Q: What surface does this nanobody cover on its target, a Defence against restriction A C-terminal domain-containing protein from Eubacteriales?

Target: MEKNAGYVIRESVLFDNKRGFAIAEHGNPKVPAPFVTWQFAEENGRRDYYWGHYHADEASAQKDFKDRAADYKRMYKVQEVKPRTIAQQMKEAAKLAEADRGRAAPKKTTPDRGDR

Starting nanobody: AVQLQASGGGFVQPGGSLRLSCAASGFSVSTYVMGWFRQAPGKEREFVSAIMWYDGNTYYADSVKGRFTISRDNSKNTVYLQMNSLRAEDTATYYCAASRKDAGFRPEYYDYWGQGTQVTVSS

Predicted structure:
Amino acid sequence: MEKNAGYVIRESVLFDNKRGFAIAEHGNPKVPAPFVTWQFAEENGRRDYYWGHYHADEASAQKDFKDRAADYKRMYKVQEVKPRTIAQQMKEAAKLAEADRGRAAPKKTTPDRGDR
Amino acid sequence: AVQLQASGGGFVQPGGSLRLSCAASGFSVSTYVMGWFRQAPGKEREFVSAIMWYDGNTYYADSVKGRFTISRDNSKNTVYLQMNSLRAEDTATYYCAASRKDAGFRPEYYDYWGQGTQVTVSS
């Protein structure tokens, strides 16, 4: 079960440029906003989550998650990557870490954390 | 060096208003998550409000929603907390904080802290 900042990742969409979006739920319901959507960058089989939109209820988080993913797909002309088996994922992660060096869609300093 | 200077605290009657300021130096408030926290004696430091630099969205603890407003003025490199309809339970030391990362709503995710400013609400 993947977690980030105390939130459990419930669903994600990965695009062919190694960027994606996730929706997550906090394990402690007493936090101010139990739901979040994040953009993420995937590198070496690991995900870095950033630019969270925090929500009080799941419905608004779900709408936001879908909207963010759809808007990103349209803006960057990317395609969703289908899930693969665990064995396939492990083999492909090792290979793709070296191939990913050339993919730098977000080169700007403000809207995408991956271009630090 | 990064510095945060909180000010604007004071003594006010219930139902009154105060505006806190947090002047930043050493970085731009337009590139950091900025937050306000408060701590009453004998209590843990708690989240009050935050503003996210990347989309300008604002977030509030349930106890202050509708009464407090966070804002920022990039030209003055300053973040504000407008506090309206103040109550006795708002009495606390208020701290501003900043993080380059998505810091959420917990103090341990913020890297830089200002000195507190005291807000006392009493009839």
């Amino acid at each position: 079960m993947e977690k980030n900042a105390g939130y459990v990742i419930r669903e994600s969409v990965l695009f062919d440029n190694k960027r994606g979006f996730a929706i997550a739920e906090h394990g402690n319901p007493k936090v101010p906003a139990p739901f979040v959507t994040w953009q993420f960058a995937e590198e070496n089989g690991r995900r870095d989550y950033y630019w969270g939109h925090y929500h009080a209820d799941e419905a608004s988080a779900q709408k936001d998650f879908k909207d963010r993913a759809a808007d990103y797909k349209r803006m960057y002309k990317v395609q969703e990557v289908k899930p693969r088996t665990i064995a396939q994922q492990m083999k492909e992660a090792a290979k793709l870490a070296e191939a990913d060096r050339g993919r730098a869609a977000p080169k700007k300093t403000t809207p995408d954390r991956g271009d630090r | 060096a990064v510095q945060l200077q909180a000010s604007g605290g004071g003594f006010v009657q219930p139902g009154g208003s105060l505006r806190l300021s947090c002047a930043a130096s050493g970085f731009s408030v337009s590139t950091y998550v900025m937050g306000w926290f408060r701590q009453a004696p004998g209590k843990e430091r708690e989240f009050v409000s935050a503003i996210m630099w990347y989309d300008g969205n604002t977030y509030y603890a349930d106890s202050v929603k509708g009464r407090f407003t966070i804002s920022r003025d990039n030209s003055k490199n300053t973040v504000y907390l407008q506090m309206n309809s103040l109550r006795a339970e708002d009495t606390a030391t208020y701290y501003c904080a900043a993080s380059r990362k998505d810091a959420g709503f917990r103090p341990e995710y913020y890297d830089y802290w200002g000195q507190g400013t005291q807000v006392t609400v009493s009839s």

A: It covers an aromatic-rich patch of strands and neighbouring loops. All structures and outcomes here are computed, not measured. Numbering is sequential along each chain.

Q: Binder R106, in CDR3, has no stable target contact. How does R106->F affect affinity?

A: Predicted affinity increases, and the change is kept. The ring rests against target H26 and V31, probably burying surface that a charged, flexible side chain suits poorly.

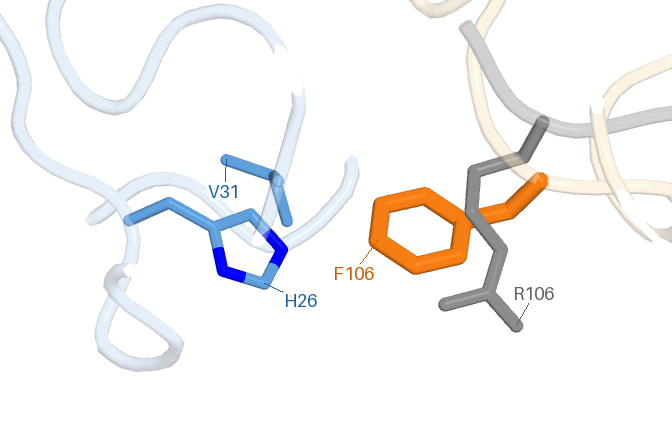
R106->F beside target H26 and V31, with the old side chain gray, the new orange and the target blue. Throughout, dashed lines are the polar contacts of just the one model drawn; only those that persist from model to model count as bonds in the text.

Q: In CDR2, binder Y54 lies against target W51 and G52, hydrogen-bonding to the latter's backbone, and binder D55 grazes target G52 and H53. In CDR3, R100 grazes target R113 and R116, and binder F106 covers target H26 and V31. Would Y54->F + D55->S + R100->E + F106->Y loosen the hold?

A: Yes, the predicted hold loosens greatly against the best design so far. No reliable bound arrangement emerges, and no single change can be blamed.

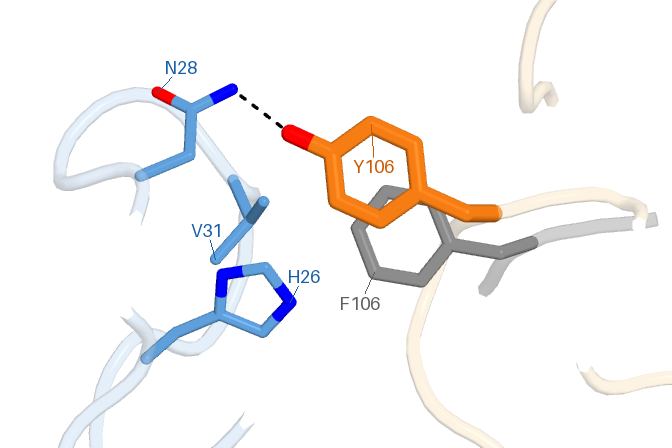
F106->Y beside target H26, N28 and V31.

Q: Binder T31 (CDR1) and K101 (CDR3) brush target R113, binder Y109 (CDR3) meets target A5, and binder Y54 holds target W51 and G52. True or false: T31->N + Y54->F + K101->N + Y109->F binds less tightly.

A: True, it is predicted to bind far less tightly, with no dependable placement. Two tyrosine hydroxyls disappear, but their contribution isn't isolated.

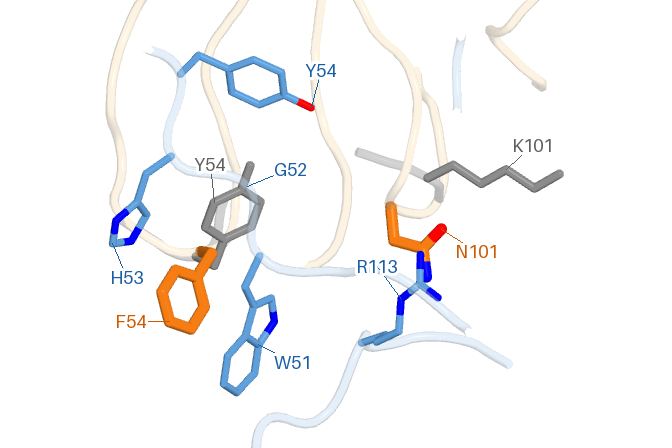
Y54->F + K101->N overlaid on the earlier pose, near target W51, G52 and R113.

Q: Binder D102, in CDR3, touches target Y50 and hydrogen-bonds with target W51, G52 and Y54. Binder Y54, R100 and Y109 sit as before. Does Y54->H + R100->E + D102->M + Y109->Q stick better?

A: No, predicted binding is much worse, and the pose is uncertain. Methionine cannot reproduce aspartate's hydrogen bonding, which may contribute.

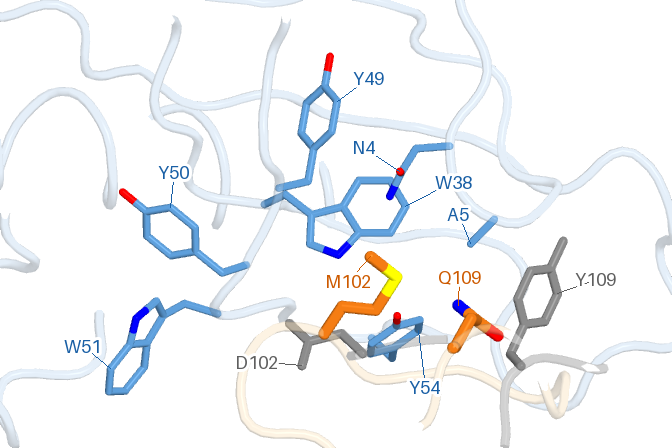
D102->M + Y109->Q near target A5, Y50, W51 and Y54.

Q: Binder A103, in CDR3, sits against target A5. Is A103->I neutral?

A: No, it is predicted to be highly beneficial and joins R106->F in the best design so far. Isoleucine still meets target A5, while binder F106 gains target Y7. The larger side chain plausibly fills space and settles the loop.

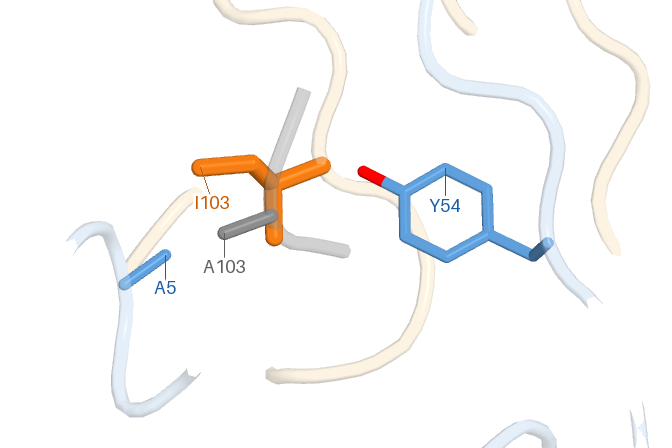
A103->I beside target A5 and Y54.

Q: Binder Y59, in CDR2, leans on target Y54 and hydrogen-bonds to its backbone. Summarise the consequence of Y59->W.

A: Greatly reduced binding is predicted. Tryptophan reaches target P32, A33, Y54, H55 and A56, but the hydrogen bond goes, the pose shifts, and binder F106 leaves target Y7 and H26. The extra bulk apparently disrupts the wider fit.

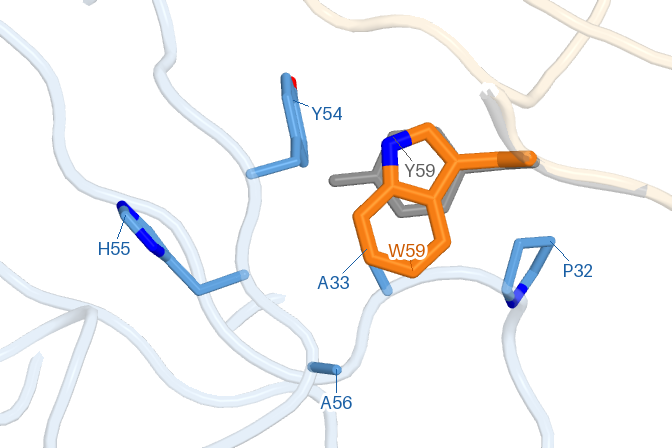
Y59->W near target P32, Y54 and H55, with the old binder overlaid on the new pose.

Q: Binder R100 now lies against target R113, another positive charge. What does R100->I do to affinity?

A: Computed affinity decreases, although the repulsion goes and the residue's backbone hydrogen-bonds to target R113. The contacts don't explain this loss.

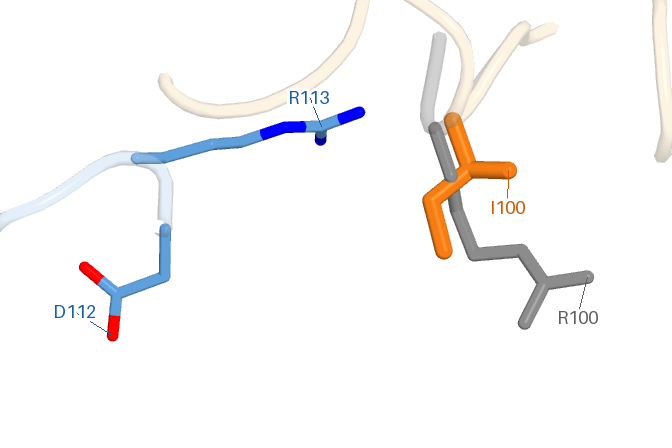
R100->I beside target D112 and R113.

Q: Binder F105, in CDR3, nestles among target P32, A33 and Y54. Would you expect F105->Y to loosen the hold?

A: Yes, the modelled hold loosens sharply, leaving no convincing pose. This largely nonpolar niche may have no room or partner for a hydroxyl.

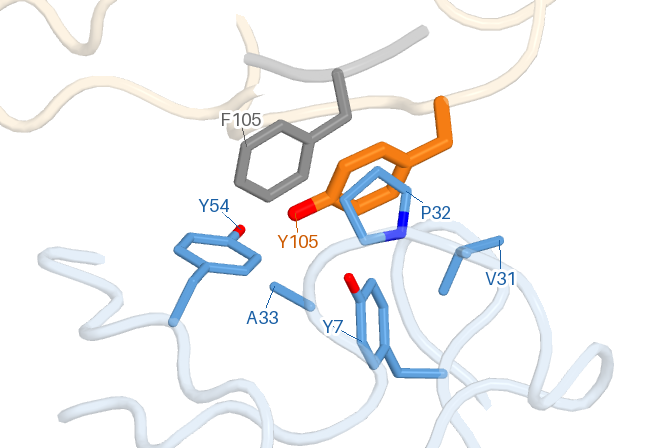
F105->Y among target P32, A33 and Y54.

Q: Binder Y32, in CDR1, touches and hydrogen-bonds to target R113. Binder Y59 and F105 meet target Y54, and binder Y109 meets target A5. True or false: Y32->Q + Y59->T + F105->L + Y109->M binds less tightly.

A: True, predicted binding is far weaker, with the placement unresolved. Removing these aromatic rings together probably costs too much packing.

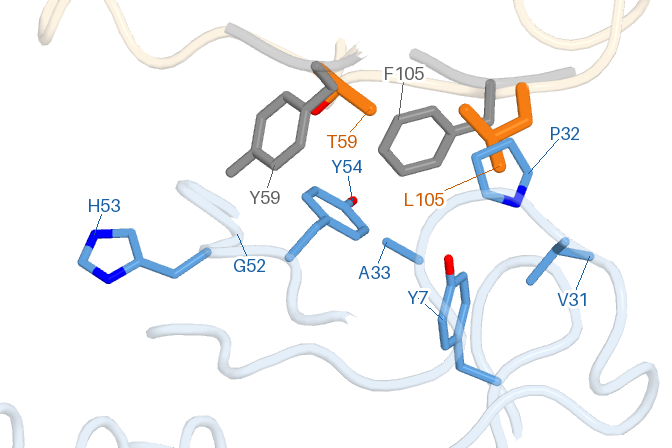
F105->L + Y59->T overlaid on the earlier pose, near target P32, A33 and Y54.

Q: Binder I103 contacts target A5. Does I103->L make the nanobody stick better?

A: No, predicted binding worsens. Leucine touches target A5 and Y54, but binder F106 loses target Y7. Isoleucine's branching near the backbone may support the loop better.

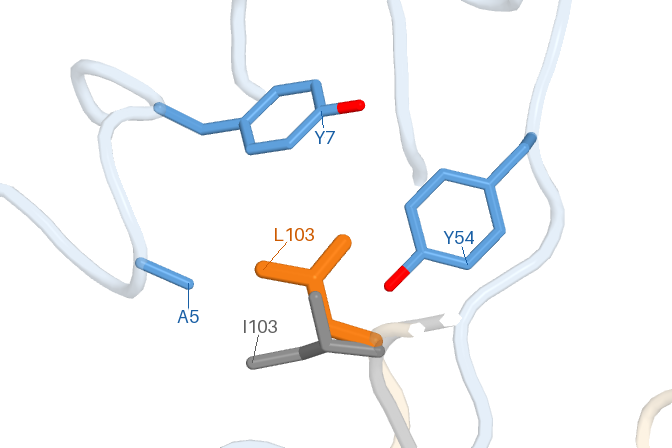
I103->L beside target A5, Y7 and Y54.

Q: Binder Y32 pairs with target R113. Is Y32->R neutral?

A: No, it is predicted to be very detrimental. Arginine finds no lasting contact, and the binder shifts. Losing the ring and approaching a like charge could both matter.

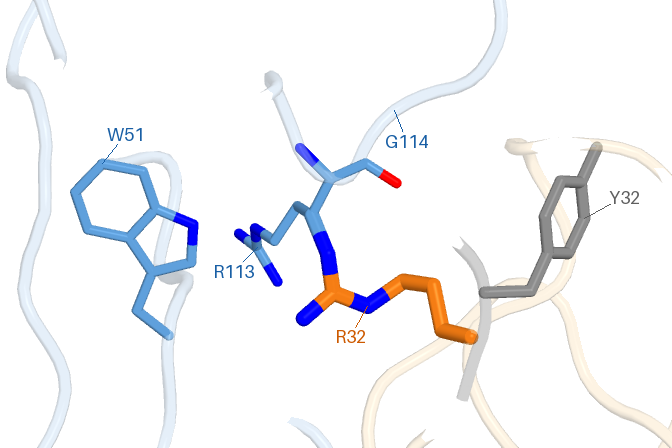
Y32->R near target W51, R113 and G114.

Q: Binder W53, in CDR2, also rests on target R113. What follows from W53->H?

A: Reduced binding is expected. The pose moves and histidine makes no consistent contact, perhaps because its smaller ring offers that arginine too little surface.

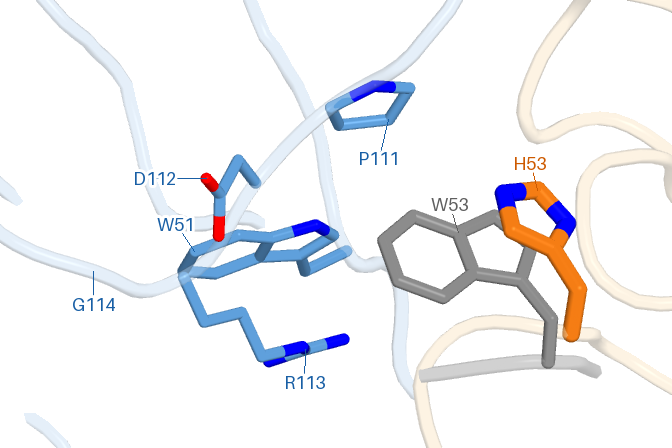
W53->H near target W51, P111 and R113.

Q: Binder D55 skims target G52 and H53, binder R100 adjoins target R113, and binder Y59 and F105 contact target Y54. Evaluate D55->T + Y59->R + R100->K + F105->H.

A: Predicted affinity falls steeply, and no trustworthy pose results. More polar partners around target Y54 are a plausible cause, though the changes cannot be separated.

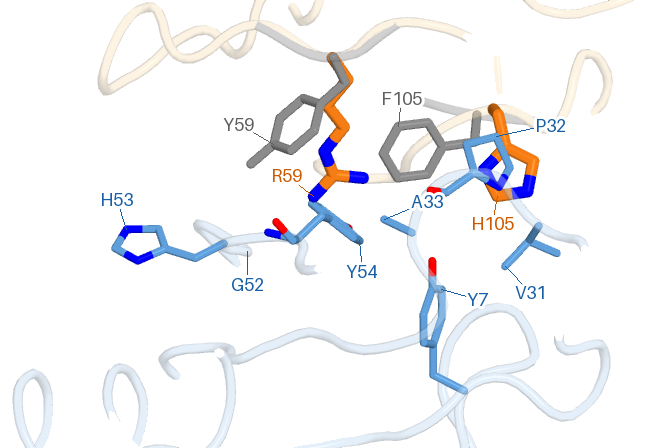
F105->H + Y59->R overlaid on the earlier pose, near target P32, A33 and Y54.

Q: Returning to binder Y32 against target R113, would Y32->E loosen the hold?

A: Yes, the predicted hold is far looser. Glutamate forms no salt bridge and only brushes target W51, while the pose shifts and binder I103 leaves target A5. Since both charges fare poorly, the tyrosine itself seems important.

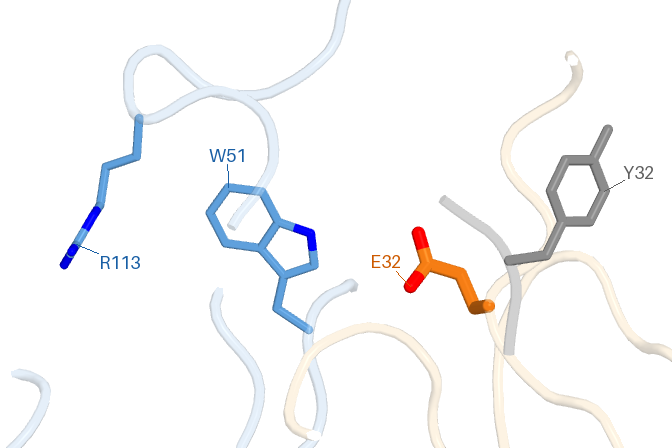
Y32->E near target W51 and R113.

Q: Binder Y59 both packs and hydrogen-bonds with target Y54. True or false: Y59->G binds less tightly.

A: True, computed binding is much weaker, without a settled pose. Glycine offers neither ring nor hydroxyl. Together with the tryptophan design, this suggests that tyrosine's size and hydrogen bond suit the site.

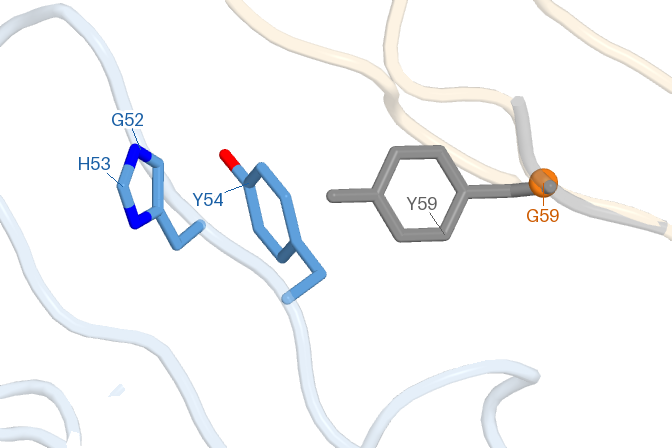
Y59->G overlaid on the earlier pose, near target G52, H53 and Y54.

Q: Binder T31 grazes target R113 and binder R100 lies against it, while K101 and G104 in CDR3 lack stable contacts. Does T31->R + R100->S + K101->N + G104->P stick better?

A: Yes, predicted binding improves, making this the best design so far. Binder P104 meets target Y54, and binder S100 touches target R113 with a backbone hydrogen bond. Binder R31 and N101 only skim that target loop. Proline may stiffen CDR3, and serine may relieve repulsion without isoleucine's greasy bulk, but neither is isolated.

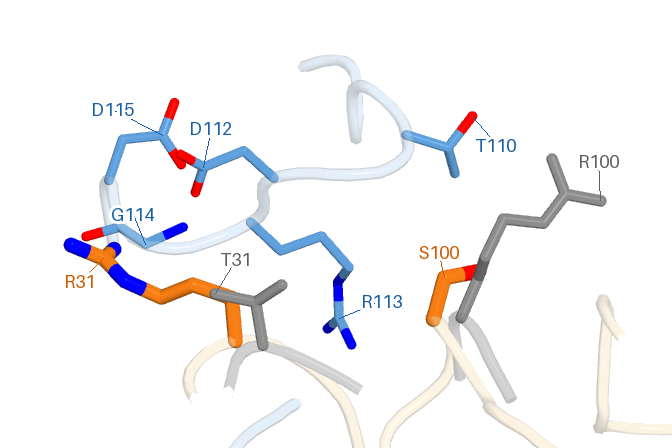
R100->S + T31->R near target D112, R113, G114 and D115.

Q: Binder I103 still rests on target A5. Is I103->A neutral in this setting?

A: No, it is predicted to be detrimental, so isoleucine stays. Alanine scarcely reaches target A5 and Y54, supporting the idea that this space needs filling.

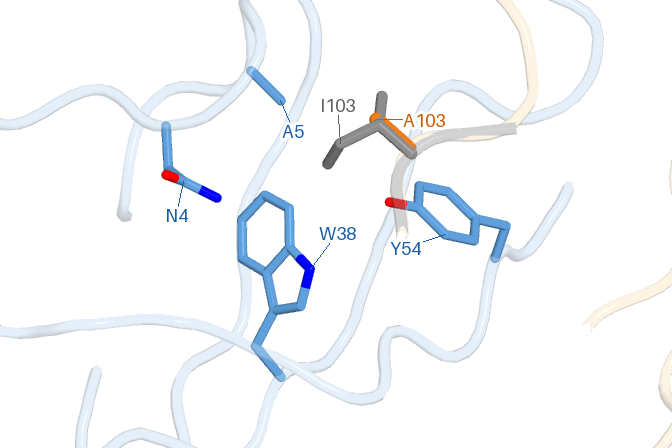
I103->A near target A5, W38 and Y54.

Q: Which design ranks highest overall?

A: The one carrying T31->R + R100->S + K101->N + A103->I + G104->P + R106->F. It is predicted to bind far better than the start, with a confidently modelled interface.

Its sequence: AVQLQASGGGFVQPGGSLRLSCAASGFSVSRYVMGWFRQAPGKEREFVSAIMWYDGNTYYADSVKGRFTISRDNSKNTVYLQMNSLRAEDTATYYCAASSNDIPFFPEYYDYWGQGTQVTVSS

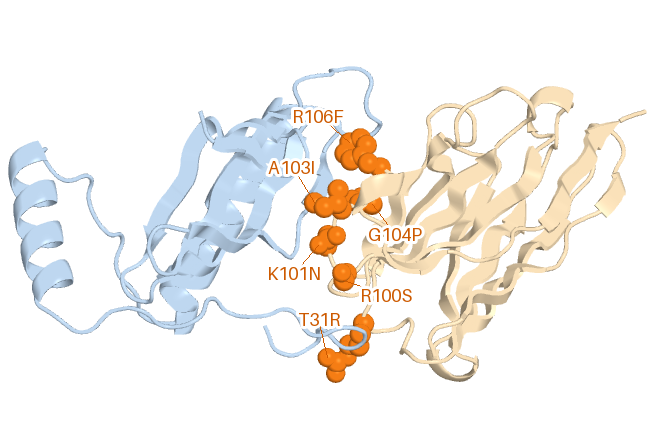
The whole complex, with the target pale blue, the binder pale orange and side chains differing from the start as orange spheres.

Q: What does this target want from a binder?

A: The predictions favor a closely fitted hydrophobic CDR3: isoleucine at 103 against target A5, phenylalanine at 105 among target P32, A33 and Y54, and phenylalanine at 106 over target Y7, H26 and V31.

They also favor keeping binder Y59 on target Y54, binder W53 on target W51 and R113, and binder Y32, which now meets target P111. Binder Y54 and D102 hydrogen-bond to the target backbone, and that aspartate forms salt bridges with target R113 and R116, though neither is changed alone. Binder S100 and P104 are supported only as part of a combination.

They disfavor either charge at binder position 32, histidine at 53, glycine or tryptophan at 59, isoleucine at 100, alanine or leucine at 103, and an added hydroxyl at 105.